A tryptophan on one of the target's helices gave this site its character: a broad, flat, aromatic side chain that a binder could cover with nonpolar groups, and also reach through hydrogen bonds. It belongs to a YsxB-like protein from an unclassified member of the Caudoviricetes, the tailed phages.

Target sequence: MTEVTLHRGDSCSVRCRGHATGAPDVCAAVSCLMYTAAGWLHNTQAAEMVYEKLDSGDAYLRWHGGEWLYDLLKIGFLQLEKAAPKKISVKF

The binder was a 65-residue miniprotein that met the site with two helices joined by a loop.

Starting binder sequence: MSEEKKEQIREAIKVVENNIELWEKEQEEGTGQFGDLDDPEGREHLKAMIKFAKNFLKWLKSLLN

Modelled complex:
Amino acid sequence: MTEVTLHRGDSCSVRCRGHATGAPDVCAAVSCLMYTAAGWLHNTQAAEMVYEKLDSGDAYLRWHGGEWLYDLLKIGFLQLEKAAPKKISVKF
Amino acid sequence: MSEEKKEQIREAIKVVENNIELWEKEQEEGTGQFGDLDDPEGREHLKAMIKFAKNFLKWLKSLLN
């Protein structure tokens, strides 16, 4: 099971821990969302990356500003949880 | 939608387009982190990433129209 933790406060963060074993489509979607977030944070002037870790089974991004990215990730991960509730869980 | 938010969406579209181009090249050439012809699980993951990324790209573009 993949556990996704999203936080919004003085900074924004997203953490993905674990693997959606037996759900390759969920694993791929999680990877794509995290690579997109990291790529945007690298290219944008609207946010500042504070921490980046993109390891298999433990991915974590933290940033200042760019609150629309938090909203995007929240929508994306909640949609995945709705589609595969036994494979991915979203915490706040 | 503010012009600032639209520009942020355009930046994200560019990231996704670049990722699709890279992953399709890896798939076609049998190279890179996911494209190795001797790693069928990696190639299946790559196929699923490309599929999701193309749908995600469509959704992002729809936010601008």

That tryptophan is the target's W40. Around it lay the target's T36, G39, N43 and T44, with W68 and L72 to one side and A28, S31, C32, L33 and Y35 to the other. In the starting model, the binder's first helix covered W40 with Q8, E11 and V15, while its second helix set H45, M49, F52, F56 and W59 along the rest of the groove. Every structure and every binding effect described here was computed, and however plausible, none has been measured.

The first variant carried two substitutions, E to P at position 11 and W to F at position 59. On the first helix, E11 hydrogen-bonded to the target's W40 and T44 and packed against T44; on the second, W59 packed on L72. With both changes in place, the binder's engagement with the target was predicted to be impaired, so the starting design remained the template. The model gave no dependable placement for either new side chain. Proline fits poorly inside a helix, which may have contributed, but the two changes were not separated.

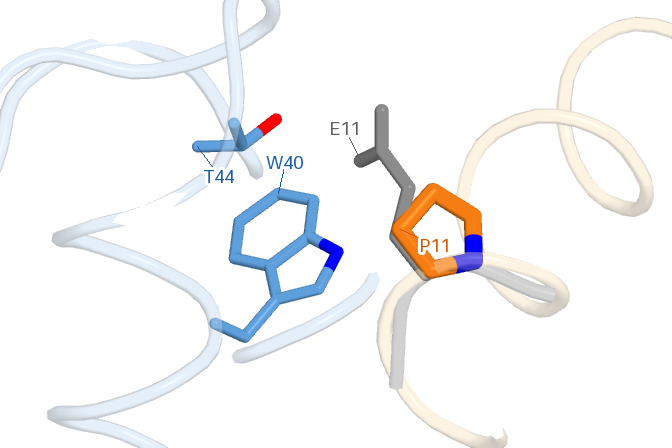
E to P at position 11 beside the target's W40 and T44, with the old side chain in gray, the new one in orange and the target's residues in blue. Throughout, dashed lines are the polar contacts of just the one model drawn; some don't hold up in repeat predictions, and the text doesn't count them.

The next variant paired V to I at position 15 with F to E at position 34. V15, on the first helix, packed on the target's T36, G39 and W40, while F34, in the loop, made only marginal contact with Y35. Provided both substitutions were present, the binder's hold on the target was expected to loosen, and the template stood. Neither new residue could be placed reliably. Isoleucine is bulkier than valine and glutamate brings a charge; either might have hurt, and the pair cannot say which.

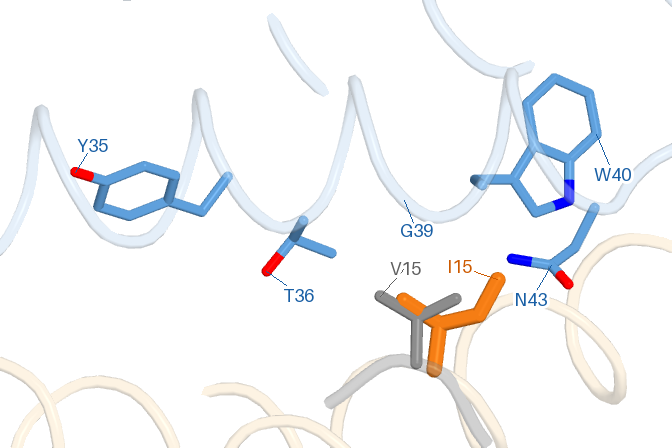
V to I at position 15, near the target's T36, G39 and W40.

Position 11 then went from E to F, together with L to D at position 60. The template's E11 still had its hydrogen bonds to the target's W40 and T44, and L60, late in the second helix, just grazed L72. Together, the substitutions were predicted to reduce affinity for the target, and the template was kept. No trustworthy new contacts emerged. Aspartate would put a charge near nonpolar L72, a possible cost, but the phenylalanine could equally have been at fault.

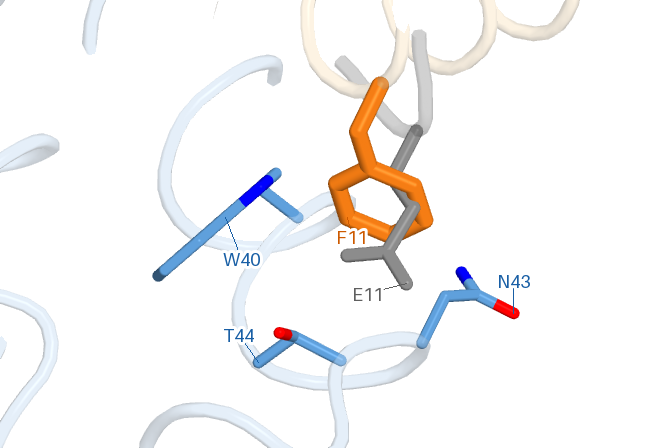
E to F at position 11, with the target's W40, N43 and T44.

A single substitution followed, V to N at position 15, replacing the side chain that packed on the target's T36, G39 and W40. Versus the template, this variant was probably the weaker binder, and it was set aside. The asparagine had no well-defined position in the model. A likely reason is polarity: an amide took the place of a nonpolar group that had been resting against W40.

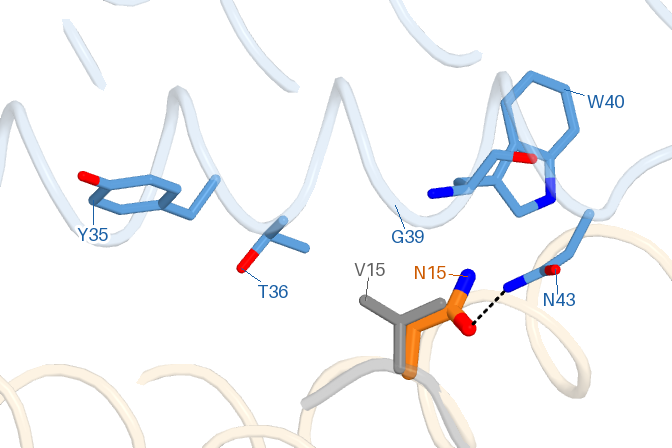
V to N at position 15, facing the target's T36, G39 and W40.

Another lone substitution, F to H at position 56, fell on the second helix, where F56 packed on the target's L33, T36 and L72. Applied to this binder, it was predicted to be detrimental to binding the target, and the template did not change. The histidine's contacts could not be read with confidence. Histidine is more polar than phenylalanine, which probably suited the nonpolar L33 and L72 less well.

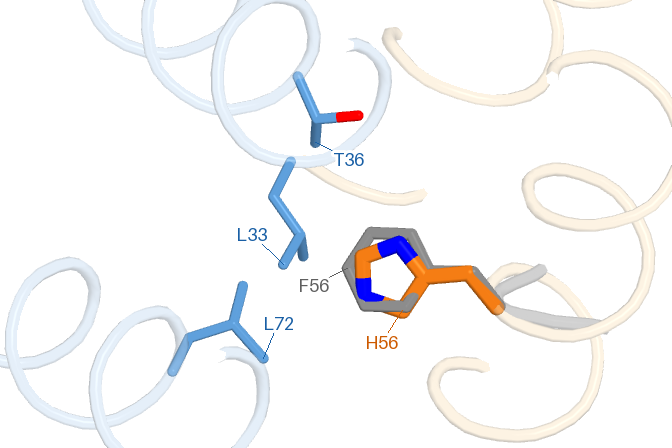
F to H at position 56, among the target's L33, T36 and L72.

Two substitutions came next, E to M at position 11 and F to N at position 52. E11 held its hydrogen bonds to the target's W40 and T44, while F52, on the second helix, packed on A29, C32 and L33. If the binder took on both, its engagement with the target would likely be impaired, so the template was retained. The model left both new side chains unresolved. Losing an aromatic ring among A29, C32 and L33 is a plausible cost, though the methionine's share is unknown.

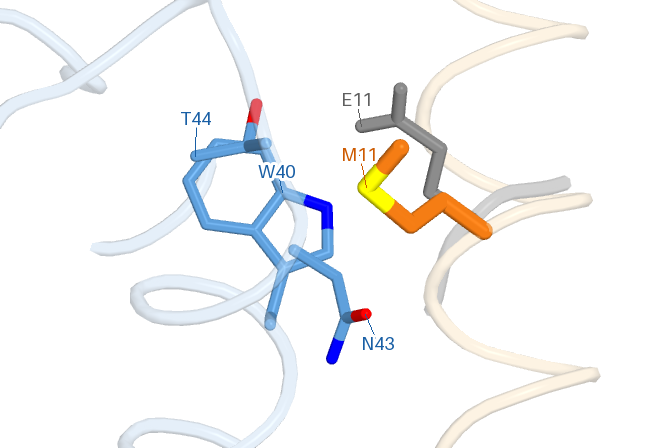
E to M at position 11, next to the target's W40, N43 and T44.

In the loop, Q to L at position 33 replaced a residue that made only slight contact with the target's Y35. With leucine present, the binder's hold on the target was predicted to loosen, and the variant was not carried forward. No reliable contacts were available for the leucine, and so little was touched beforehand that the contacts do not explain the result.

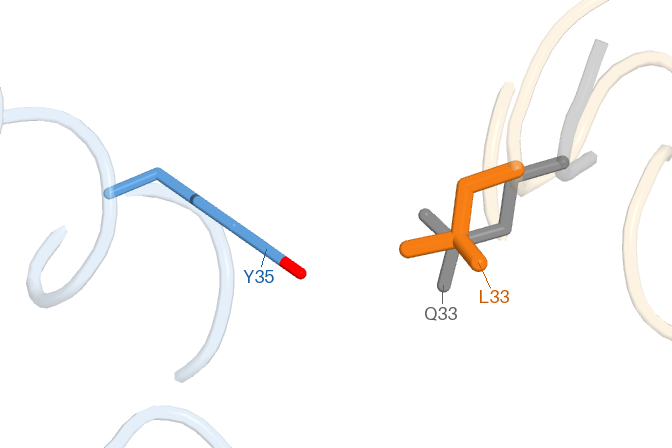
Q to L at position 33, near the target's Y35.

W to Y at position 59 was tested by itself. The tryptophan sat near the end of the second helix, packed on the target's L72. The substitution was predicted to enhance affinity for the target, and the variant became the new template. Yet the tyrosine only brushed L72, so contacts alone do not account for the gain. Tyrosine is smaller than tryptophan and still aromatic, which may have suited this edge of the site.

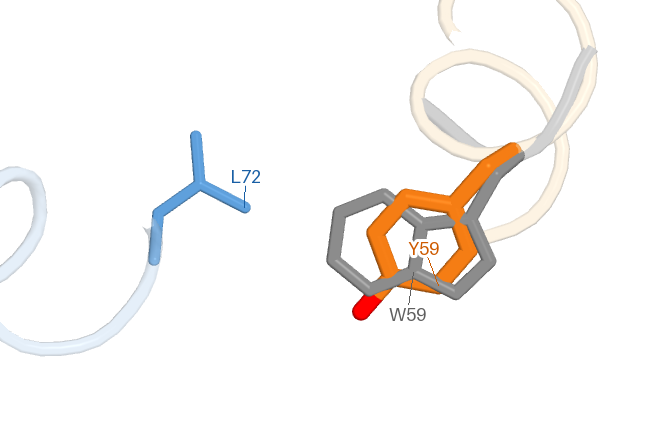
W to Y at position 59, beside the target's L72.

On the first helix, Q to D at position 8 altered a residue with several roles: its backbone hydrogen-bonded to the target's W40, and it packed on W40, A46 and W68 while also hydrogen-bonding to W68. Versus the template, the aspartate variant was probably much the weaker binder, and it was dropped. The hydrogen bond to W68 and the packing on W40 and W68 survived, but the backbone bond to W40 and the contact with A46 disappeared. Binder residues E11 and H45 also lost packing on T44 and A28. Aspartate's shorter, charged side chain probably covered this aromatic patch less well.

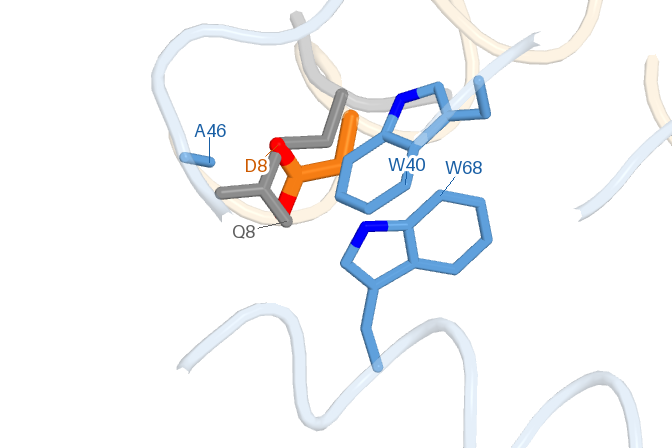
Q to D at position 8, with the target's W40, A46 and W68.

M to I at position 49 changed a second-helix residue that packed on the target's A28, S31 and Y35. Applied to this binder, the substitution was predicted to be detrimental to binding the target, leaving the template as it was. The isoleucine kept A28 and S31 but lost Y35, and the binder's W23 lost its packing on C32. Isoleucine's shorter reach is a likely reason.

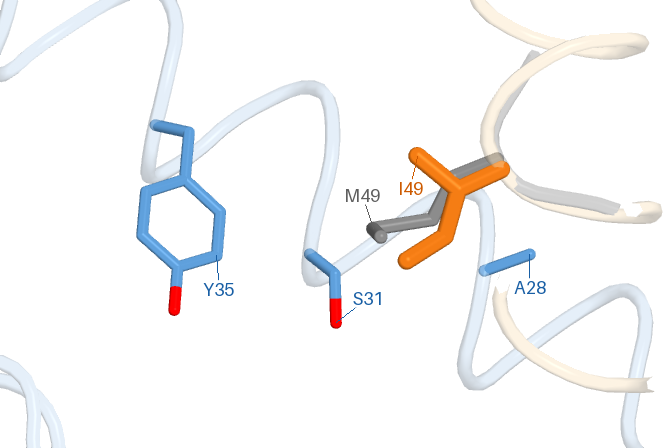
M to I at position 49, by the target's A28, S31 and Y35.

The following variant combined F to P at position 34 with A to S at position 53. In the template, loop residue F34 packed on the target's Y35, and A53, on the second helix, lightly touched C32. With both substitutions, engagement with the target was predicted to be severely impaired, and the template held its place. The proline kept no steady contact, while the serine touched C32 as lightly as the alanine had. W23's packing on C32 and H45's hydrogen bond to S31 also vanished. Loss of the aromatic ring facing Y35 may have mattered most, though the pair was never split.

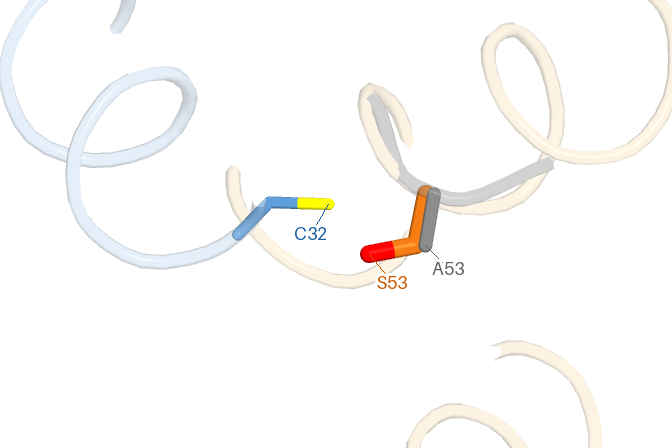
A to S at position 53, near the target's C32.

F to Y at position 52 left an aromatic ring where the phenylalanine had packed on the target's A29, C32 and L33. Provided the tyrosine was present, the binder's hold on the target was predicted to tighten, and this variant became the template. All three contacts persisted, so the listed contacts do not reveal the source of the gain; the added hydroxyl was evidently tolerated.

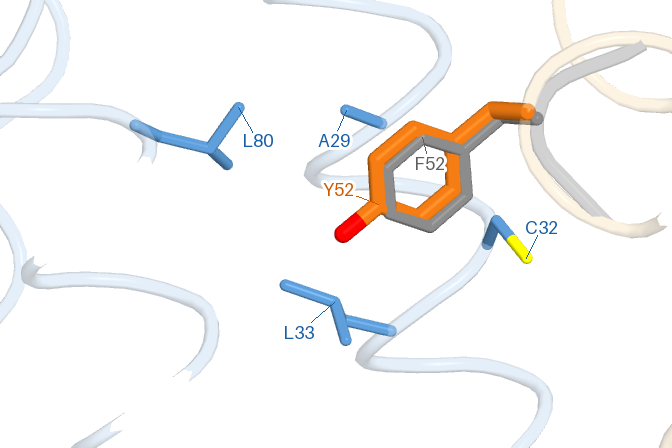
F to Y at position 52, packed among the target's A29, C32 and L33.

M to I at position 49 was then tried on the template carrying Y52 and Y59, where M49 still packed on the target's A28, S31 and Y35. Here the substitution was predicted to reduce affinity for the target by a wide margin, and the template stayed put. Contact with Y35 was lost, as were W23's packing on C32 and Y52's on L33. The shorter side chain again seems the simplest explanation.

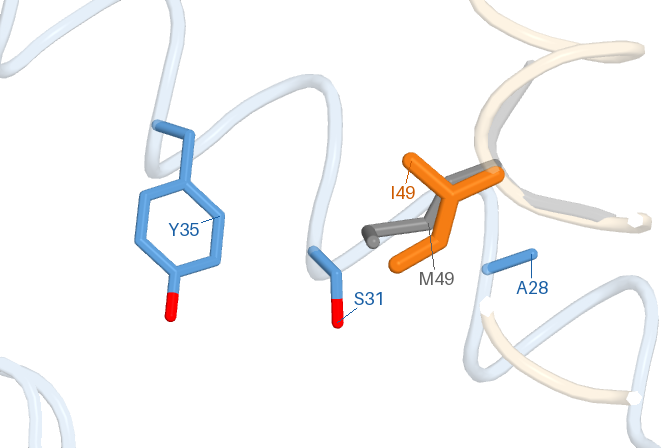
M to I at position 49 in the binder carrying Y52, with the target's A28, S31 and Y35.

E to V at position 11 came alone, replacing the glutamate that hydrogen-bonded to the target's W40 and T44 and packed on T44. Versus the template, the valine variant was probably the stronger binder by a wide margin, and it took over as template. Those hydrogen bonds were gone; V11 packed on W40 and N43 instead, while V15 gave up its packing on W40. A small nonpolar group in place of a charge probably suited the face of W40 better.

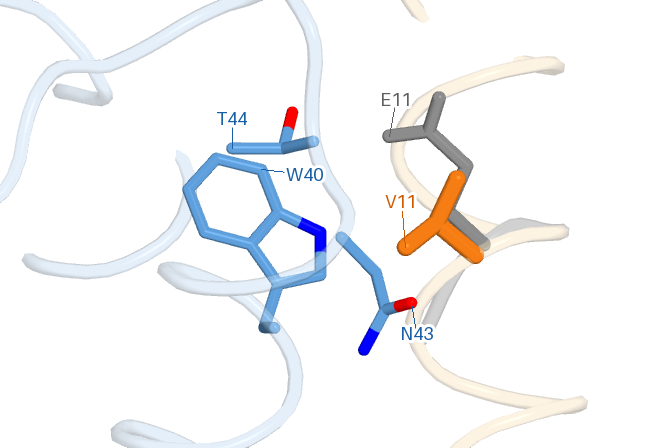
E to V at position 11, against the target's W40, N43 and T44.

With V11 in place, M to I at position 49 was examined once more, M49 still packing on the target's A28, S31 and Y35. Applied to this binder, it was predicted to be strongly detrimental to binding the target, so the template was unchanged. Q33 gained a hydrogen bond to Y35, but I49 lost its own contact there, and K5, W23 and H45 lost packing on W68, C32 and A28. Isoleucine's reduced reach remains the likeliest cause.

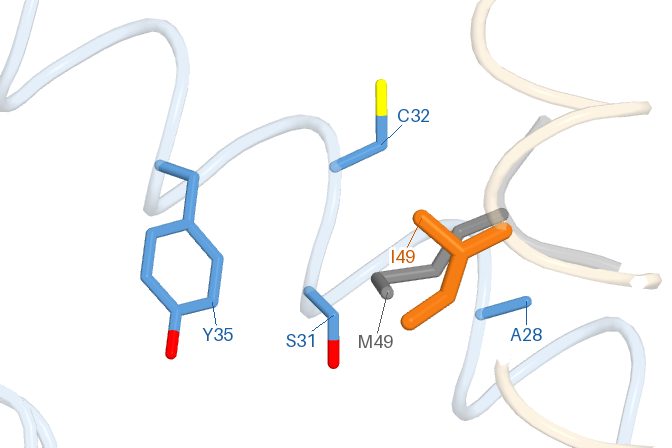
M to I at position 49 in the binder carrying V11, near the target's A28, S31 and Y35.

One more variant joined F to Y at position 34 with F to L at position 56. F34 packed on the target's Y35, and F56 on L33, T36 and L72. If the binder took on both, its engagement with the target would likely be enhanced, and the variant became the template. Y34 now hydrogen-bonded to Y35, whereas L56 kept only T36. The new polar contact may have outweighed the lost packing, but neither substitution was tested separately.

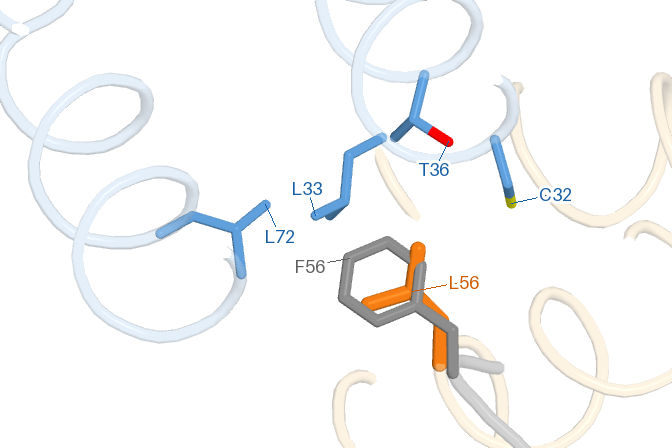
F to L at position 56, with the target's L33, T36 and L72.

This last template was the best design overall, predicted to bind far better than the starting one. It carried V11, Y34, Y52, L56 and Y59.

Final binder sequence: MSEEKKEQIRVAIKVVENNIELWEKEQEEGTGQYGDLDDPEGREHLKAMIKYAKNLLKYLKSLLN

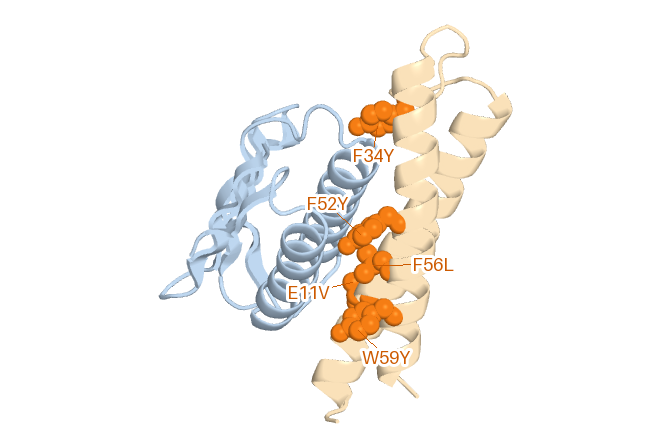
The whole final complex, with the target in pale blue, the binder in pale orange and the side chains that differ from the start as orange spheres.

For this target, the predictions favor a first helix that covers W40 and W68 closely. Q8 is best kept, and aspartate avoided there. Position 11 favored a small nonpolar valine over glutamate; proline, phenylalanine and methionine appeared only in losing pairs, so their own effects remain open. Valine is the safe choice at position 15, where asparagine fared worse and isoleucine was never isolated. On the second helix, position 49 wants methionine, long enough to reach Y35, since isoleucine was disfavored on three templates. Tyrosine did well at positions 52 and 59, beside A29, C32 and L33 and beside L72. Position 56 calls for a nonpolar side chain rather than histidine; leucine was acceptable alongside Y34, though its own contribution is unknown. In the loop, Q33 is better than leucine, and an aromatic residue at position 34 looks sensible for meeting Y35, with tyrosine promising but not proven alone.